The starting design was a 94-residue minibinder, modelled with one face of its β-sheet lying across helices of a GNAT-family acetyltransferase from Umboniibacter.

Target sequence: MRIYAAGLGDVPLIAPLFDSYRQFYQCQSDIAAATSYLYERLAADECHVFAAEHEGRIVGFTLLYASYCSLALMPIYILYDLYVDASARRLSVASKLMTAAEEFAKERGACRIQLETNHSNTTAIKLYETRGYELDTVYRAYIREFA

Starting binder: MKVRKYFFDYDEDEKIFREFLKVAKEAKKTGKDSTYSFTLELFGGEKAKVTIIIKKNYVLIALESDDFLGFLILDKKGVELWIKDKNRRLRRRR

Structure prediction before any mutation:
Amino acid sequence: MRIYAAGLGDVPLIAPLFDSYRQFYQCQSDIAAATSYLYERLAADECHVFAAEHEGRIVGFTLLYASYCSLALMPIYILYDLYVDASARRLSVASKLMTAAEEFAKERGACRIQLETNHSNTTAIKLYETRGYELDTVYRAYIREFA
Amino acid sequence: MKVRKYFFDYDEDEKIFREFLKVAKEAKKTGKDSTYSFTLELFGGEKAKVTIIIKKNYVLIALESDDFLGFLILDKKGVELWIKDKNRRLRRRR
């Protein structure tokens, strides 16, 4: 199995899996829109994607957005998407993708990598805590929808 | 904008995308972001969903059916065409 940083040329290979990820979260399938989104973000250097290839097929990906911590005056990364195809679960794909993302963030001088997950996603929570991620008990997150 | 031409091994798939690219280039002259979606019946009765996304800096054409998924992306660097048949991974066409 190979983990690699995806470029613009990899967008068509990753887009079907990104569409599956969105469907897992109850979005309607739209591979063309998913492709356009990934293309635009990668073309503008607005995200960073790592892909997992196993037996000639993309079986997982993670997507990071760069951000900043104004208090530390340093970059941070948000691990926004992490998805592994059902056929490749139990191959430690998620952990390997997270390692690549963490190493990338460190190389870029980030002071931390952070993520959000559903309260009920106990499998993901266990993975993150095992990897040393700590729950934020200091700050609340508030959301105001504009749609 | 520079258009780069890529060599294609699958003549019928390439012809379909090239026809849609002609239409997309004409629509792009309006300068307006656009999305078009419609269904085609292919040879043998297979139905395919076509989506054409026109943006300032690129055009994307997706063709989806039960048997394959194809993409054409046109930007300032040229044209890339990708086709996946039903039992094979997507292959980059240059």

Binder T51, I53 and A62 gathered around target A32, while binder L60, L69 and F71 covered target P12, P16, I31 and T35. Binder K55 formed a salt bridge with target E40, and binder Y58, I73 and D75 met target Y39. Binder W82 and L90 lay against target L13. All structures and binding outcomes here were computed predictions, not measurements. Each step mutated the parent, meaning the best design up to that point.

Step 1. Introduced into the starting design, R92L produced no net change in predicted binding. The arginine on strand 7 had only grazed target G9. Leucine settled against that glycine, but binder W82 lost its own contact there, so one contact may simply have replaced another. The parent was retained.

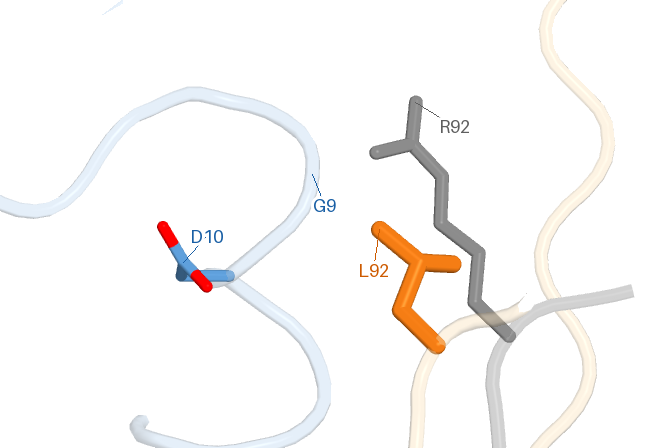
R92L near target G9 and D10, with the old side chain gray, the new one orange and target residues blue. In every panel, a dashed line is a polar contact in that particular model; some don't hold up in repeat predictions, and the text doesn't count them.

Step 2. For Y58F, the prediction was improved binding relative to the parent. The tyrosine on strand 4 had hydrogen-bonded to target S36 and E40. Phenylalanine gave up those bonds and rested against target S36, Y39 and E40. The ring seemed to be the useful part, with the hydroxyl perhaps not repaying the cost of leaving water. Y58F was carried forward.

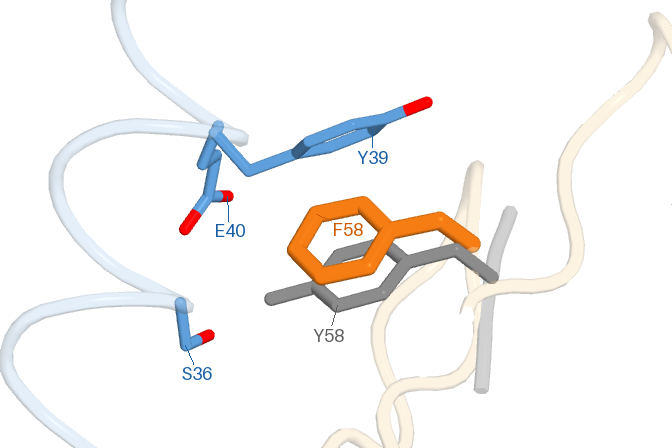
Y58F with target S36, Y39 and E40.

Step 3. The mutations were D75N/K84L, and predicted binding improved. On strand 5, asparagine preserved the hydrogen bond to target Y39 without the aspartate's charge. On strand 6, leucine reached target L13, where lysine had made no lasting contact. That nonpolar pairing was a plausible source of the gain, although neither mutation was tested alone. Both were kept.

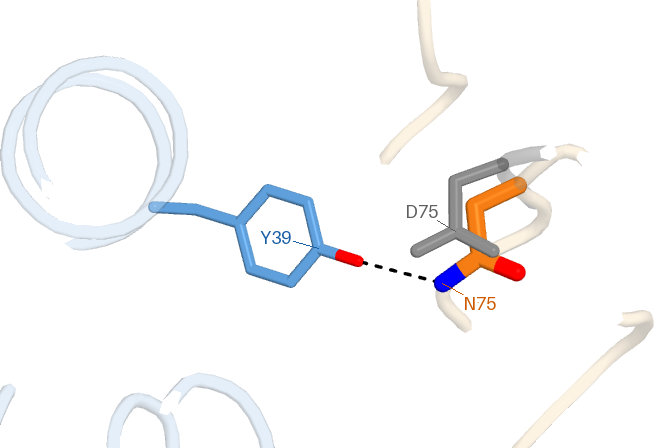
D75N with target Y39.

Step 4. Introduced into the parent, F58L produced a loss in predicted binding. Leucine still touched target S36 and Y39 but no longer reached E40, and a contact gained between binder W82 and target L13 did not compensate. The broader aromatic ring probably spanned this stretch of helix better. Binder F58 stayed.

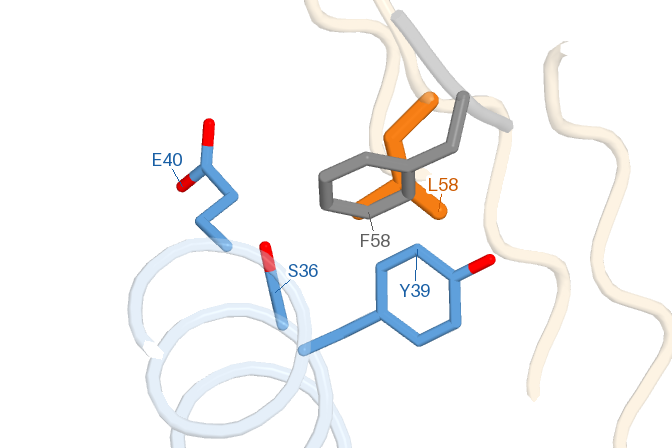
F58L with target S36, Y39 and E40.

Step 5. For E80D, binding was predicted to improve on the parent. Neither acid at this strand 6 position had a steady target contact, so local contacts did not explain the gain. Elsewhere, binder loop residue R89 acquired a hydrogen bond to the backbone of target E55, while also approaching the like-charged target R57. E80D joined the parent.

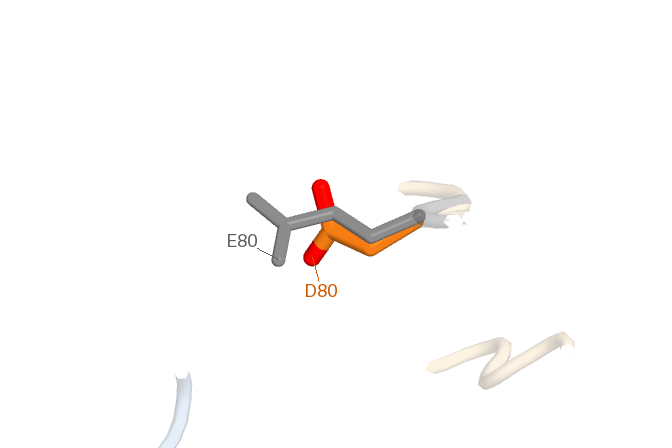
E80D, with no target residue near enough to draw.

Step 6. With F71M/N75G, modelled binding worsened. Both sites lay on strand 5. Methionine maintained the phenylalanine's contacts with target P12, I31 and T35, whereas glycine lost the hydrogen bond to target Y39. The bond from binder R89 to target E55 also disappeared. The contacts cast more suspicion on glycine, which also tends to destabilize strands, but the two effects were not separated. The pair was dropped.

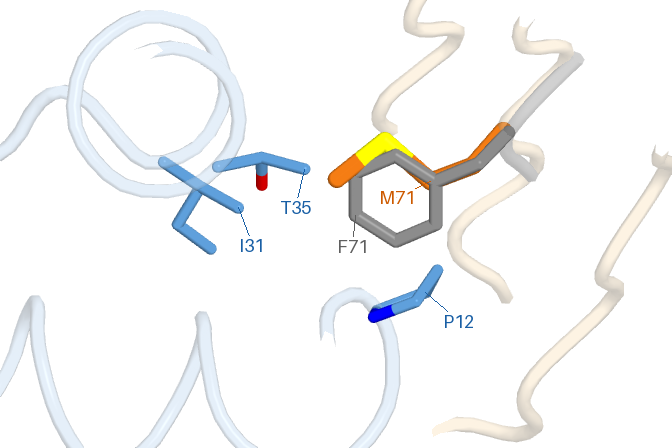
F71M with target P12, I31 and T35.

Step 7. Placed in the parent, E64G lowered predicted binding. The glutamate on strand 4 had only brushed target I31 and A32, and glycine made no stable contact. Binder R89 again lost its bond to target E55. With so little direct contact at stake, a loosened strand was one possible explanation. Binder E64 was retained.

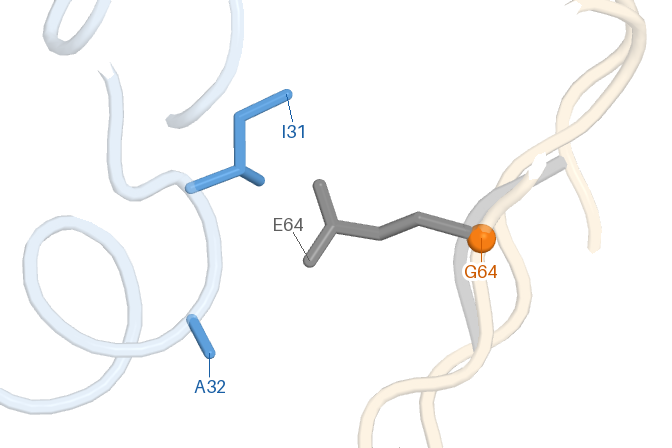
E64G with target I31 and A32.

Step 8. For L84W/R88V, the prediction was much weaker binding than the parent's. Tryptophan lay against target P16 instead of the leucine's partner, target L13. In the binder loop, R88 had leaned on target P16 and hydrogen-bonded to its backbone, and the short, nonpolar valine did neither. Binder L60 also lost target A32, and binder R89 its bond to target E55. Either mutation could have driven the loss, and neither was kept.

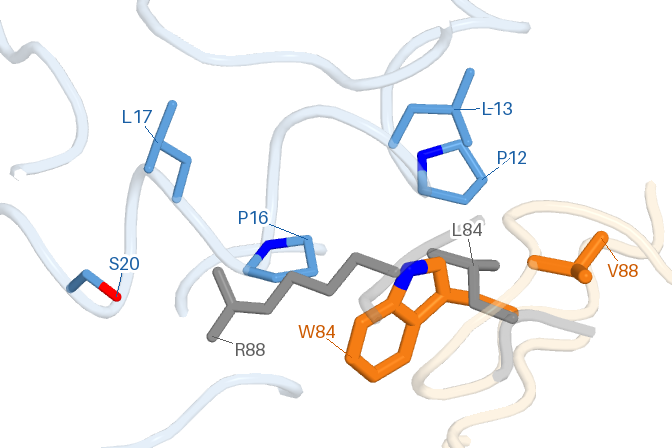
L84W/R88V with target P12, L13, P16, L17 and S20.

Step 9. The mutation was W82V, and predicted binding held. The tryptophan on strand 6 had covered target G9 and P12 and hydrogen-bonded to the G9 backbone. Valine kept only the P12 contact. However, binder I73 now reached target P12 and binder R93 bonded to the target G9 backbone, which may have made up the difference. The parent stood.

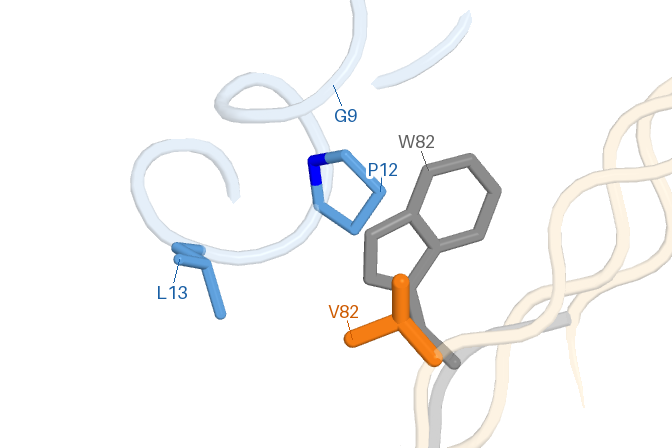
W82V with target G9, P12 and L13.

Step 10. Introduced into the parent, I53F produced a large loss in predicted binding. On strand 3, phenylalanine added target A33 to the isoleucine's contacts with A32 and S36. Around it, binder F58 lost target S36, binder L60 lost target A32, and binder R89 lost its bond to target E55. Binder D33 also came close to the like-charged target E40. The ring was probably too bulky to let the sheet sit flush against the helix, and it was discarded.

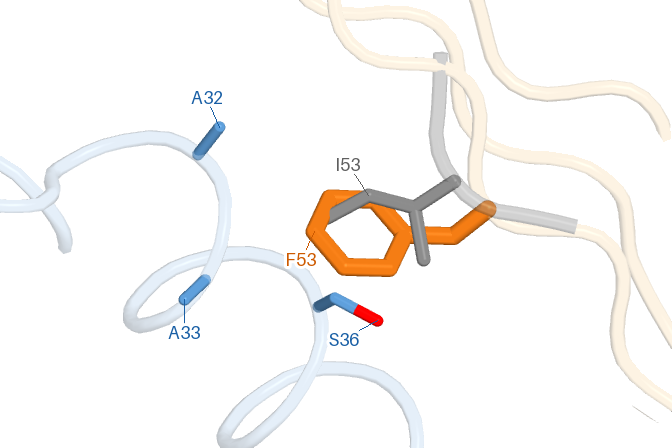
I53F with target A32, A33 and S36.

Step 11. For R91P/R92K, computed binding weakened relative to the parent. Neither strand 7 position held a steady target contact before or after, yet the binder shifted on the target. Binder F58, L60 and R88 lost packing against target S36, A32 and P16, respectively. Proline lacks a backbone NH and may have distorted the strand, though its effect was not isolated. The pair was set aside.

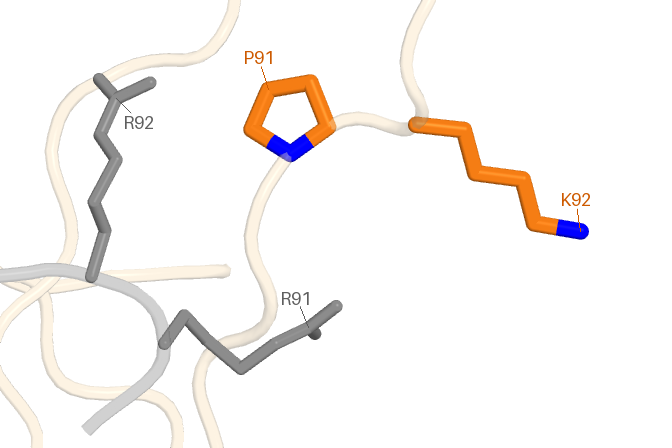
R91P/R92K, with the old binder laid onto the new pose and no target residue near enough to draw.

Step 12. With F71I, predicted binding stayed about level. Isoleucine on strand 5 kept the contact with target P12 but gave up I31 and T35. A smaller hydrophobic residue that suits strands apparently sufficed here, which added to the suspicion of N75G in step 6. The parent kept F71.

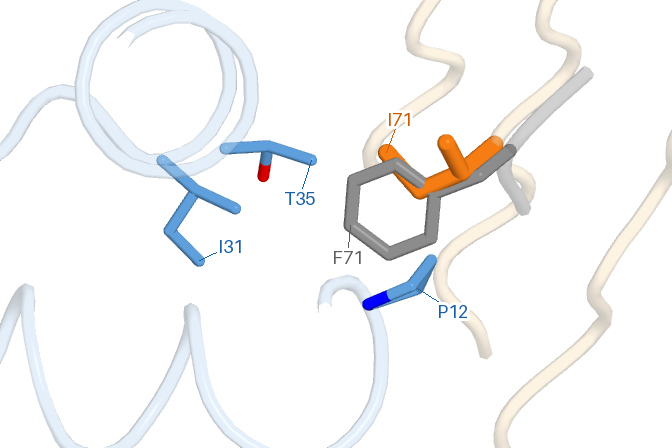
F71I with target P12, I31 and T35.

Step 13. Added to the parent, L60I/R93S reduced predicted binding. On strand 4, isoleucine still met target T35 and S36 but exchanged A32 for Y39. On strand 7, serine lost the arginine's faint contact with target G9. The altered branching at binder position 60 may have fitted the helix less well, but a cost from serine could not be excluded. Neither was carried forward.

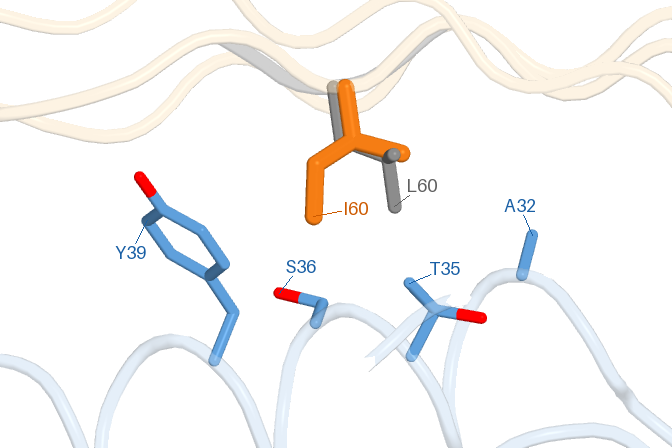
L60I with target A32, T35, S36 and Y39.

Step 14. For Y6R/A62V, the prediction was stronger binding than the parent's. Binder loop position 6 had no steady target contact with either side chain. On strand 4, valine sat against target A32 as alanine had, perhaps filling the space more fully, while binder L60 lost that contact. Binder R88 gained a salt bridge with target D85 and a hydrogen bond to the backbone of target I58, although it also neared the positive target R57. The gain could not be assigned to either mutation, and both were kept.

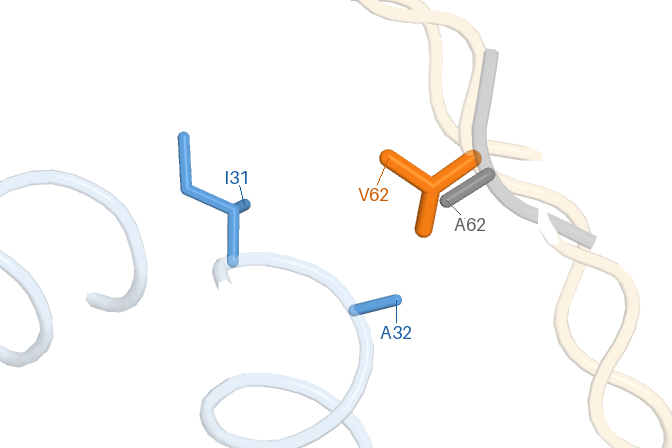
A62V with target I31 and A32.

Step 15. The mutation was F38Y, and modelled binding held. Neither ring on strand 2 engaged the target steadily, so the added hydroxyl presumably had little to offer the interface. The parent was unchanged.

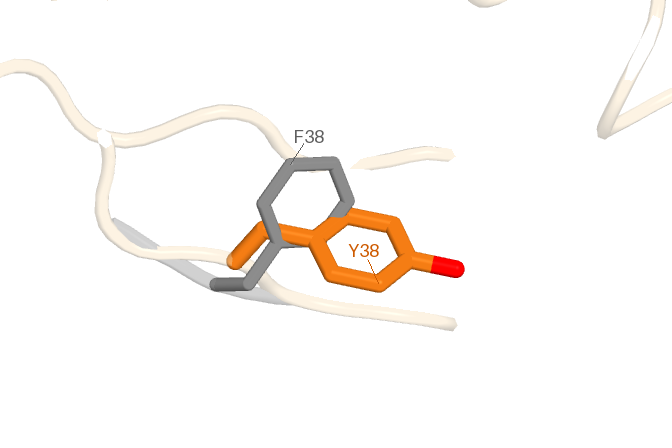
F38Y, with no target residue near enough to draw.

The best design carried Y6R/Y58F/A62V/D75N/E80D/K84L. It was predicted to bind far better than the starting design, and its interface was modelled with confidence.

Final binder: MKVRKRFFDYDEDEKIFREFLKVAKEAKKTGKDSTYSFTLELFGGEKAKVTIIIKKNFVLIVLESDDFLGFLILNKKGVDLWILDKNRRLRRRR

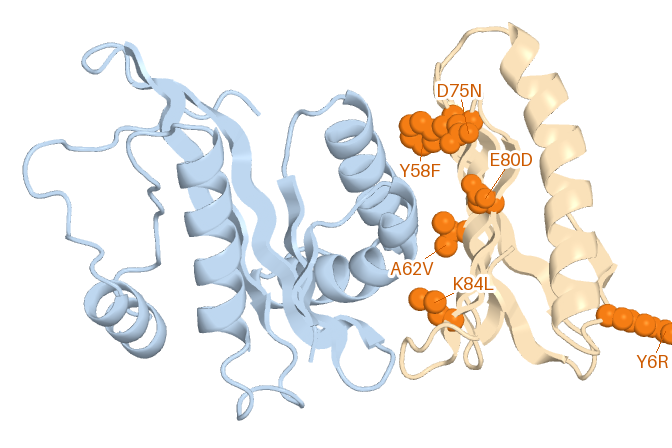
The final complex, with the target pale blue, the binder pale orange and side chains that differ from the start as orange spheres.

Overall, the predictions favored a largely nonpolar sheet face against the target's helices. Compact side chains at binder T51, I53 and V62 surrounded target A32, with binder L60 on target T35 and S36. Phenylalanine at binder position 58 suited target S36, Y39 and E40 better than tyrosine or leucine. Binder L84 and L90 covered target L13, and binder L69 covered target P16 and I31. Over target P12, binder positions 71 and 82 each tolerated a smaller hydrophobic residue. Polar contacts completed the favored interface: binder K55 to target E40, binder N75 to target Y39, and the binder's loop arginines R88 and R89 to target D85 and the backbone of target I58 and E55.

The predictions argued against a bulky ring at binder position 53, leucine at 58 and glycine at 64. On the less certain evidence of paired mutations, they also disfavored glycine at 75, proline at 91, isoleucine at 60, and enlarging L84 while removing R88.